How does a small protein cover an oily patch that has charges of both signs around its rim? That is the problem posed by this site on a chromosomal replication initiator DnaA C-terminal domain-containing protein from Gemmatimonadota. Burying hydrocarbon releases water favorably, but burying a charge is costly unless it finds a partner.

The target sequence: MTIPEDVIRFIAEHVRSSVRELEGSIIKLLAYASLKHREITVDVAREALRDKLRPGDPSGAATTTLNVDTIQGVVAREWGVTPEGLRSKTRTKALTTPRQVAMYLMRELLAMQLVEIGSVFGGRDHSTVIHSLERVVTTMQEQPTFALRVGKVRGLLGSLAA

The starting design, a 91-residue minibinder: MPPSKEELRREFLSLLAELLELFRENGDRSGPEDYREFFERLFKKADDMGFSEEEKKKIRERYRRFKNSDNFDVEFRIAIIYFLILVIKNQ

Every structure and every change in binding here is predicted by computation, not measured.

Binder helix 4 lies against target I3, I8, I11, A12, L22, I26 and I27, while helix 1 covers target V19. Target E5, R9, R16 and E23 form the charged rim. Each step mutates the parent, the best design so far. Residues belong to the binder unless marked as the target's.

## Step 1: positions 17, 19 and 58

Problem: A17 rests on target V19, while L19 and K58 make no lasting target contact. Is the variant with A17→S, L19→M and K58→I affinity-enhancing, affinity-reducing or neutral?

Solution: Affinity-enhancing, by prediction, and it becomes the parent. S17 only grazes target V19, and R62 loses its salt bridge to target E5. These contacts do not explain the gain.

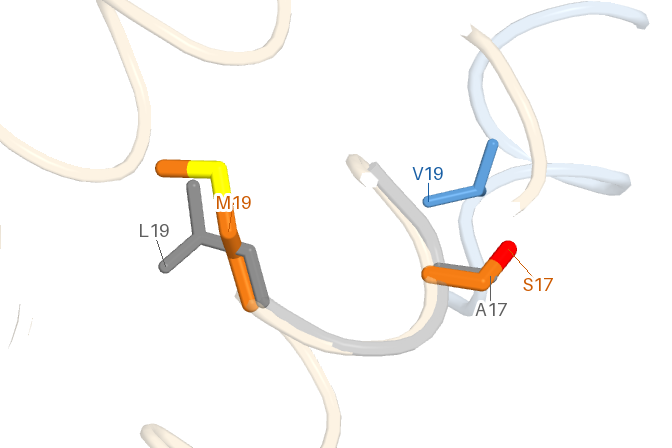
A17→S and L19→M with target V19, showing old side chains in gray, new ones in orange and the target in blue. The close-ups each come from a single predicted structure, whose polar contacts are dashed; only those that persist from model to model count as bonds in the text.

## Step 2: positions 77 and 80

Problem: R77 hydrogen-bonds to the backbone of target A12 and lies against target A12 and R16; I80 brushes target L22. Is the variant with R77→L and I80→V worse at binding than the parent?

Solution: Yes, it is predicted to be far worse. L77 keeps only the packing on target A12, while V80 still brushes target L22. Arginine's reach may be worth its closeness to another positive charge.

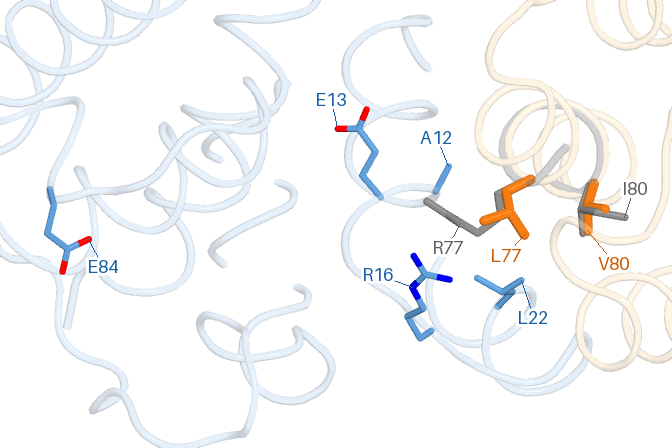
R77→L and I80→V with target A12, E13, R16 and L22.

## Step 3: positions 20 and 78

Problem: L20 covers target S18 and V19, and I78 leans on target R9. With L20→S and I78→Q, does the variant bind the target better or worse than the parent?

Solution: Worse, in the model. S20 hardly reaches target V19, and Q78 meets target I8 and R9. The binder shifts, and E75 loses its salt bridge to target R9. Two polar replacements probably shield this surface less well.

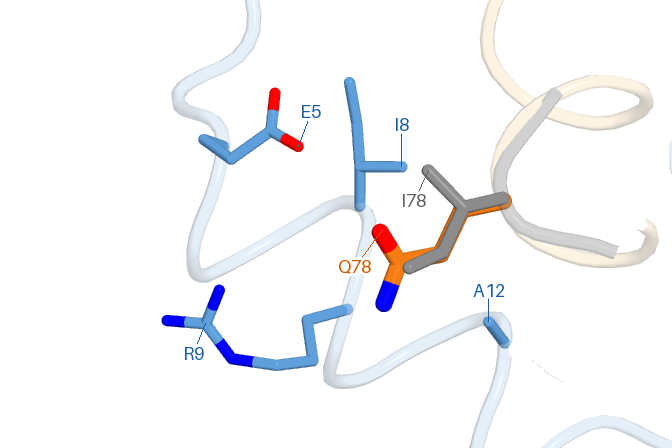
I78→Q with target E5, I8, R9 and A12.

## Step 4: positions 13, 28 and 85

Problem: L13 skims target V19 and E23, D28 has no stable target contact, and I85 nestles among target I3, I8 and I26. Should we worry that L13→N, D28→H and I85→A might wreck binding?

Solution: Yes, binding is predicted to worsen. In a shifted pose, N13 hydrogen-bonds to target E23, but A85 scarcely reaches target I3 and I26. The new bond likely cannot repay the lost hydrophobic packing.

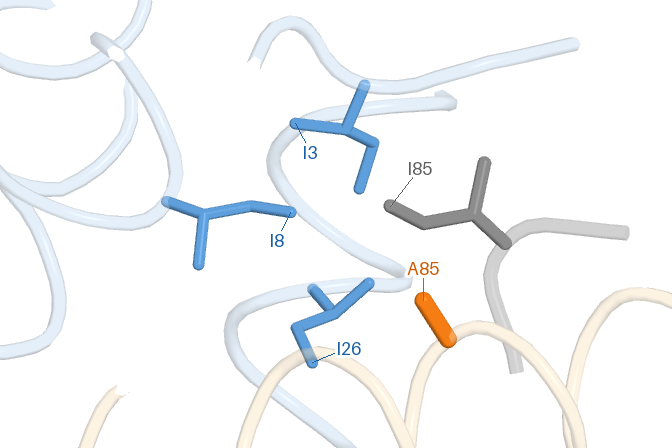
I85→A with target I3, I8 and I26.

## Step 5: positions 16 and 27

Problem: L16 sits on target V19, and loop residue G27 has no lasting target contact. With L16→Q and G27→A, does the variant retain, exceed or fall short of the parent's binding?

Solution: Its computed binding falls short. Q16 still meets target V19, A27 adds no contact, and I88 slips off target E23. An amide is plausibly a poorer neighbor for valine than leucine is.

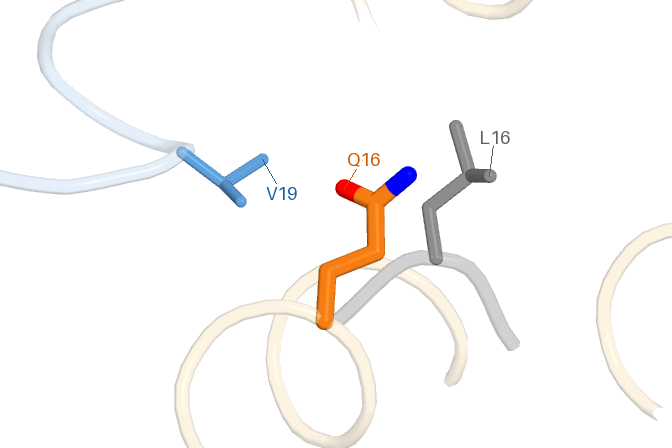
L16→Q with target V19.

## Step 6: positions 73 and 85

Problem: D73 has no steady partner on the target, while I85 contacts target I3, I8 and I26. Would you class D73→Y with I85→W as enhancing, reducing or neutral for affinity?

Solution: Reducing, according to the prediction. Y73 reaches target V115 and E116, hydrogen-bonding to the latter. W85 lies on target T2 and I3, leaving target I8 and I26, which suggests that the ring is too bulky for isoleucine's niche.

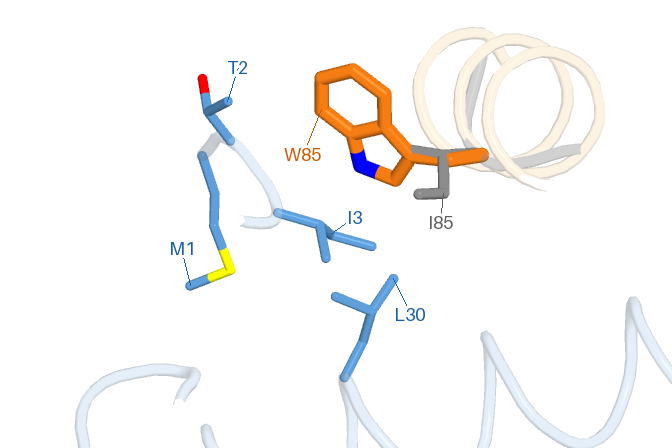
I85→W with target M1, T2, I3 and L30.

## Step 7: positions 75 and 77

Problem: E75 forms a salt bridge with target R9, and R77 spans target A12 and R16. Do E75→K and R77→K make a worse binder than the parent?

Solution: Yes, modelled binding is worse. K75 puts a positive charge beside target R9, and K77 holds only target A12. Repulsion probably contributes, and lysine keeps arginine's charge without reproducing its contacts.

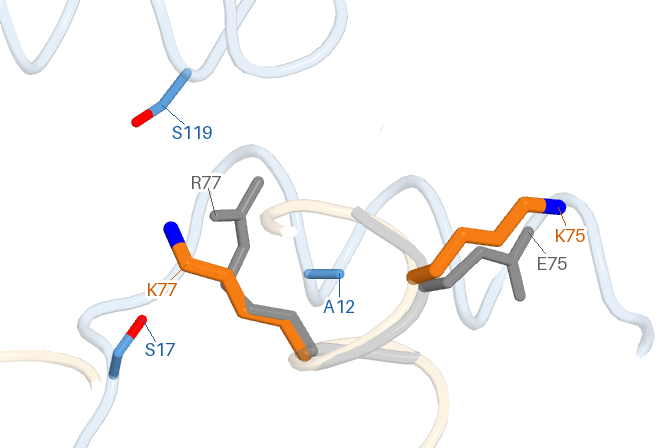
E75→K and R77→K with target A12, S17 and S119.

## Step 8: positions 27 and 78

Problem: G27 does not engage the target, and I78 rests against target R9. Is binding better or worse after G27→H and I78→D?

Solution: It is expected to be worse. D78 gains a salt bridge to target R9, but E75 loses its own, and R77 loses its backbone hydrogen bond. The design seems to trade one ion pair for another while giving up a nonpolar side chain.

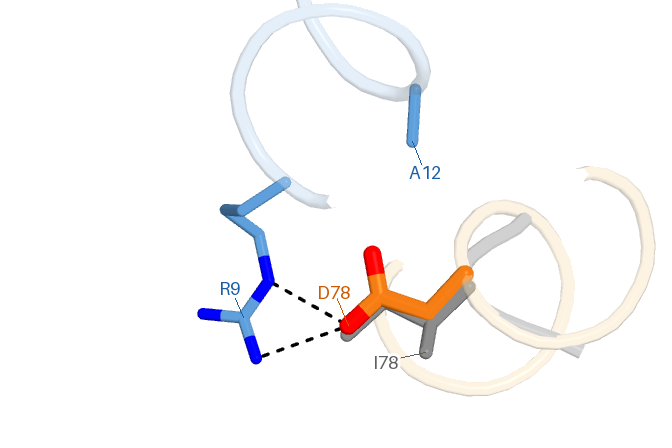
I78→D with target R9 and A12.

## Step 9: positions 55 and 78

Problem: E55 makes no persistent target contact, and I78 lies along target R9. Is there reason to fear E55→D with I78→V?

Solution: No, they are predicted to enhance binding, and both pass into the new parent. V78 still touches target R9, D55 stays unengaged, and R77 stops packing against target A12. A smaller nonpolar residue may fit more easily at 78, though neither mutation is tested alone.

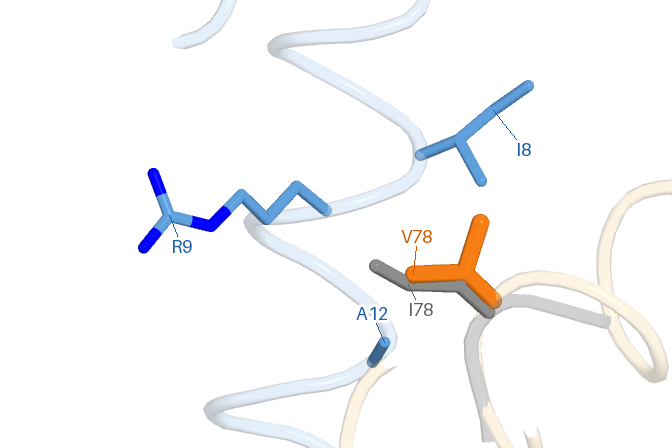
I78→V with target I8, R9 and A12.

## Step 10: positions 13 and 62

Problem: L13 lightly touches target V19 and E23, as R62 does target E5. Does the variant with L13→D and R62→E match, exceed or fall short of the parent?

Solution: It falls far short in predicted binding. D13 sits near the like charge of target E23, and E62 makes no stable contact. The binder moves, and Y82 loses its hydrogen bond to target E5. Adding acids near target acids is the likely trouble.

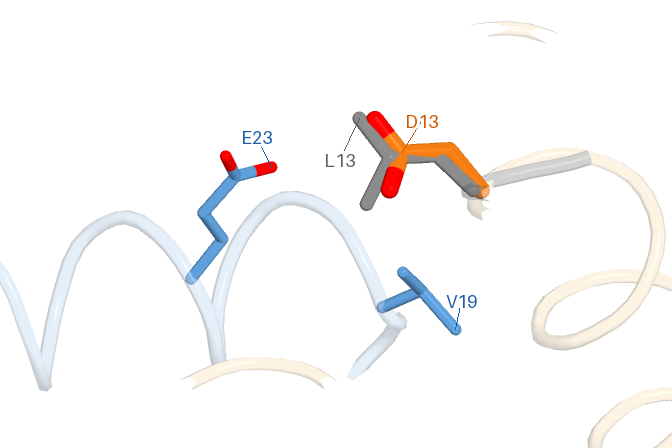
L13→D with target V19 and E23.

## Step 11: positions 17 and 84

Problem: S17 grazes target V19, and L84 presses on target L22, E23 and I26. Do S17→F and L84→V enhance affinity, reduce it or leave it unchanged?

Solution: They sharply reduce predicted affinity. The pose changes, F17 meets target L133 and E134 outside the site, and V84 loses target L22. Valine may be too short, and phenylalanine may pull the binder out of place.

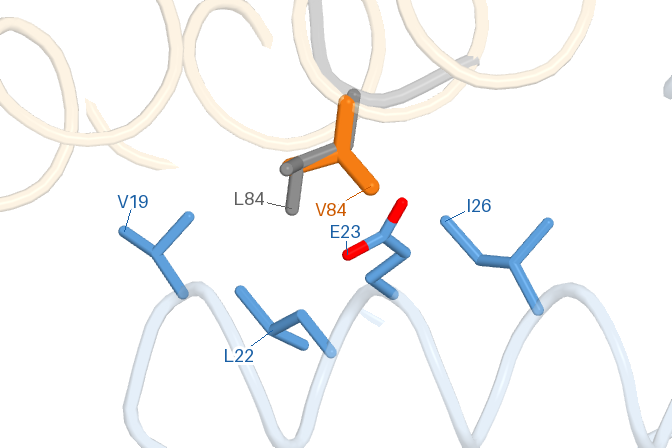
L84→V with target V19, L22, E23 and I26.

## Step 12: positions 77 and 81

Problem: R77 contacts target R16 and the backbone of target A12; I81 sits among target I8, I11, A12 and I26. Is binding worse with R77→V and I81→F?

Solution: Yes, far worse by computation. The binder cannot be placed reliably, so there are no new contacts to interpret. Crowding at 81 and the loss of arginine are both possible causes.

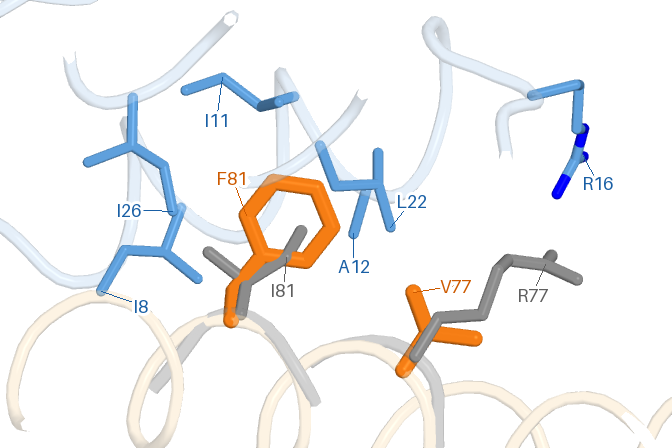
R77→V and I81→F with target I8, I11, A12, R16, L22 and I26.

## Step 13: positions 24 and 88

Problem: R24 hydrogen-bonds to the backbone of target S17, and I88 covers target E23, I26 and I27. Do R24→K and I88→L leave the binder holding the target better or worse than the parent does?

Solution: Neither; predicted binding looks about equal, and the parent stays. In a shifted pose, K24 loses the hydrogen bond, while L88 keeps target I26 and I27. That bond appears dispensable, and leucine seems a fair substitute at 88.

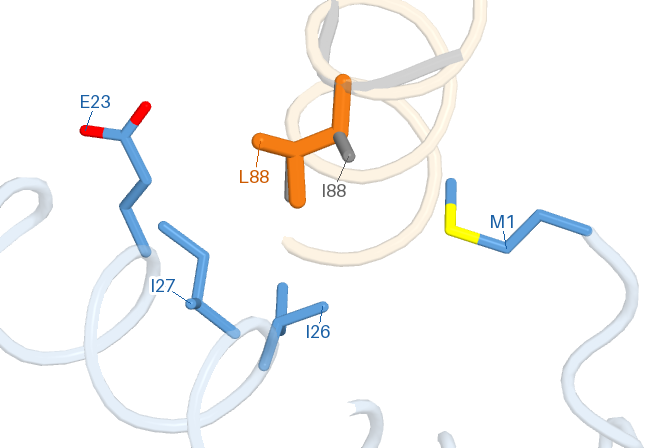
I88→L with target M1, E23, I26 and I27.

## Step 14: positions 9 and 77

Problem: Binder R9 pairs with target E23, and R77 engages target A12 and R16. Should R9→N with R77→A make us nervous?

Solution: Yes, binding is predicted to worsen greatly. N9 has no lasting contact, and A77 only just reaches target A12. Removing a salt bridge and a long packing side chain together probably accounts for the drop.

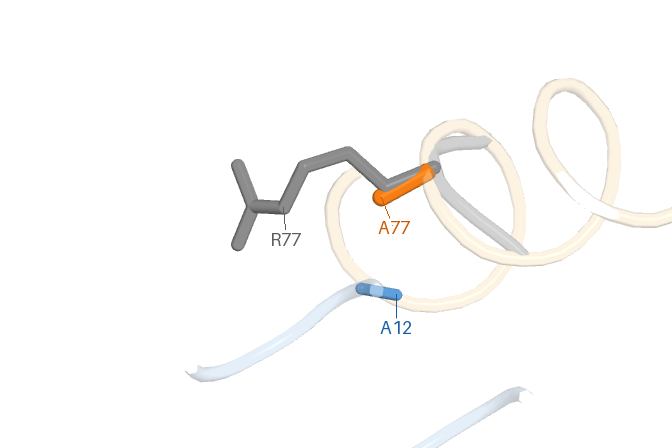
R77→A with target A12.

## Step 15: positions 16 and 84

Problem: L16 touches target V19, and L84 touches target L22, E23 and I26. After L16→Q and L84→K, does binding equal, surpass or fall below the parent's?

Solution: It falls far below in the model. The binder shifts, Q16 loses its contact, K84 merely skims the target, and I88 leaves target I26 and I27. The cost of burying lysine's charge likely loosens this end of helix 4.

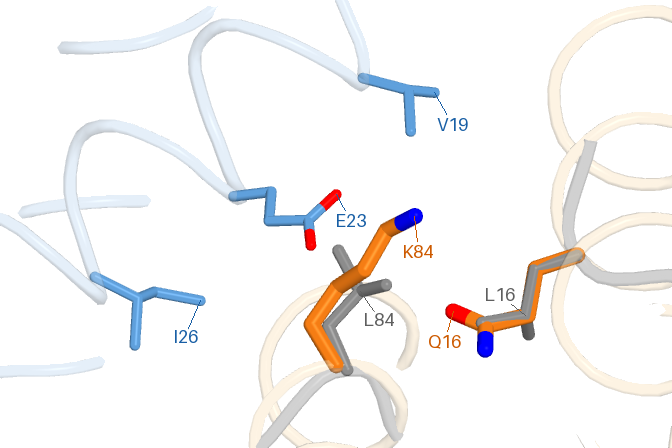
L16→Q and L84→K with target V19, E23 and I26.

## Step 16: positions 24 and 84

Problem: R24 bonds to the backbone of target S17, and L84 lies on target L22, E23 and I26. Is R24→E with L84→I affinity-enhancing, affinity-reducing or neutral?

Solution: It is predicted to be affinity-enhancing and becomes the parent. E24 makes no steady contact, while I84, in a shifted pose, keeps leucine's partners and adds target V19. R77 exchanges its hydrogen bond to target A12 for packing. Broader coverage at 84 is a plausible reason, although E24 may contribute.

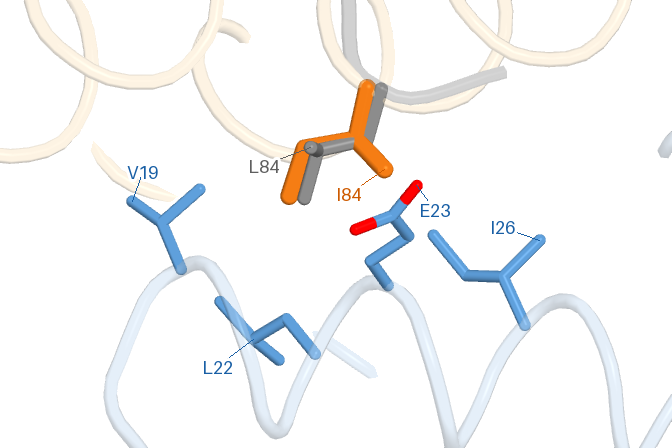
L84→I with target V19, L22, E23 and I26.

## Step 17: positions 9, 82 and 84

Problem: Binder R9 pairs with target E23, Y82 bonds to target E5 and touches target I8, and I84 covers target V19, L22, E23 and I26. Is a variant with R9→V, Y82→V and I84→Y a worse binder?

Solution: Yes, it is expected to be much worse. Both valines lose the polar contacts. Y84 hydrogen-bonds to target E23 but gives up target V19 and L22, and I88 loses its packing. The large ring may prop the helix away.

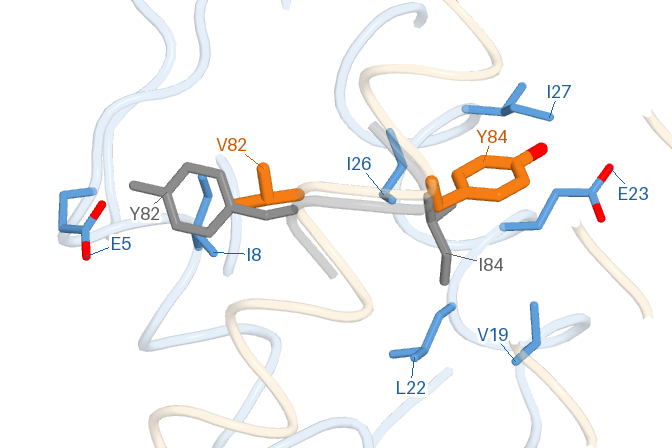
Y82→V and I84→Y with target E5, I8, V19, L22, E23, I26 and I27.

## Step 18: positions 9 and 62

Problem: Binder R9 forms a salt bridge with target E23, and R62 now forms one with target E5, close to target R9. After R9→G and R62→Y, does the variant bind better or worse than the parent?

Solution: Worse, according to the prediction. G9 has no stable contact, Y62 only brushes target E5, and Y82 loses its hydrogen bond. The missing salt bridges probably matter, and glycine may also weaken helix 1.

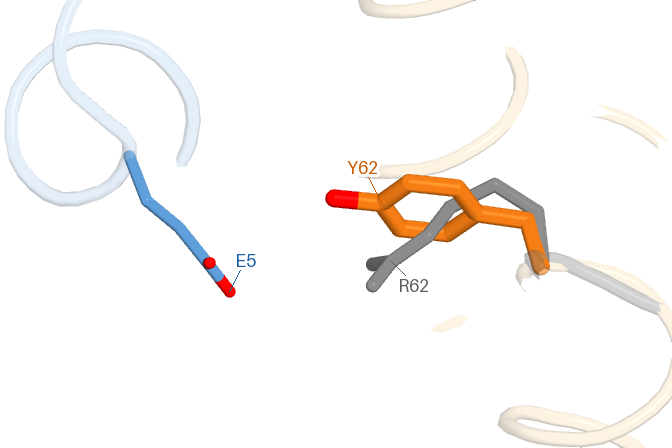
R62→Y with target E5.

## What this target wants

The best design comes from step 16 and carries A17→S, L19→M, R24→E, E55→D, K58→I, I78→V and L84→I. It is predicted to bind far better than the start, with a confidently modelled interface.

Its sequence: MPPSKEELRREFLSLLSEMLELFEENGDRSGPEDYREFFERLFKKADDMGFSEEDKKIIRERYRRFKNSDNFDVEFRVAIIYFIILVIKNQ

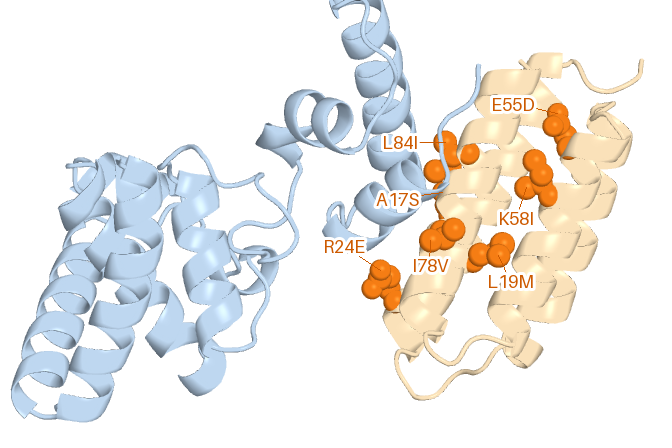
The final complex, with the target pale blue, the binder pale orange and side chains that differ from the start as orange spheres.

Because mutations always come in groups here, preferences at single positions are inferences. The predictions favor an aliphatic face on helix 4: valine at 78, isoleucine at 81, 84 and 85, and isoleucine or leucine at 88. On helix 1, they favor leucines at 16 and 20 over target V19.

At the rim, they favor binder R9 opposite target E23, E75 opposite target R9, and R62 and Y82 near target E5. They also favor R77 against target A12 and R16, since every variant replacing it fares worse.

The predictions argue against aromatic rings at 81, 84 and 85, shorter side chains at 84 and 85, polar or charged residues at 16, 20, 78 and 84, and new like charges facing the rim. An added hydrogen bond or salt bridge does not appear to make up for poorer coverage of the oily patch.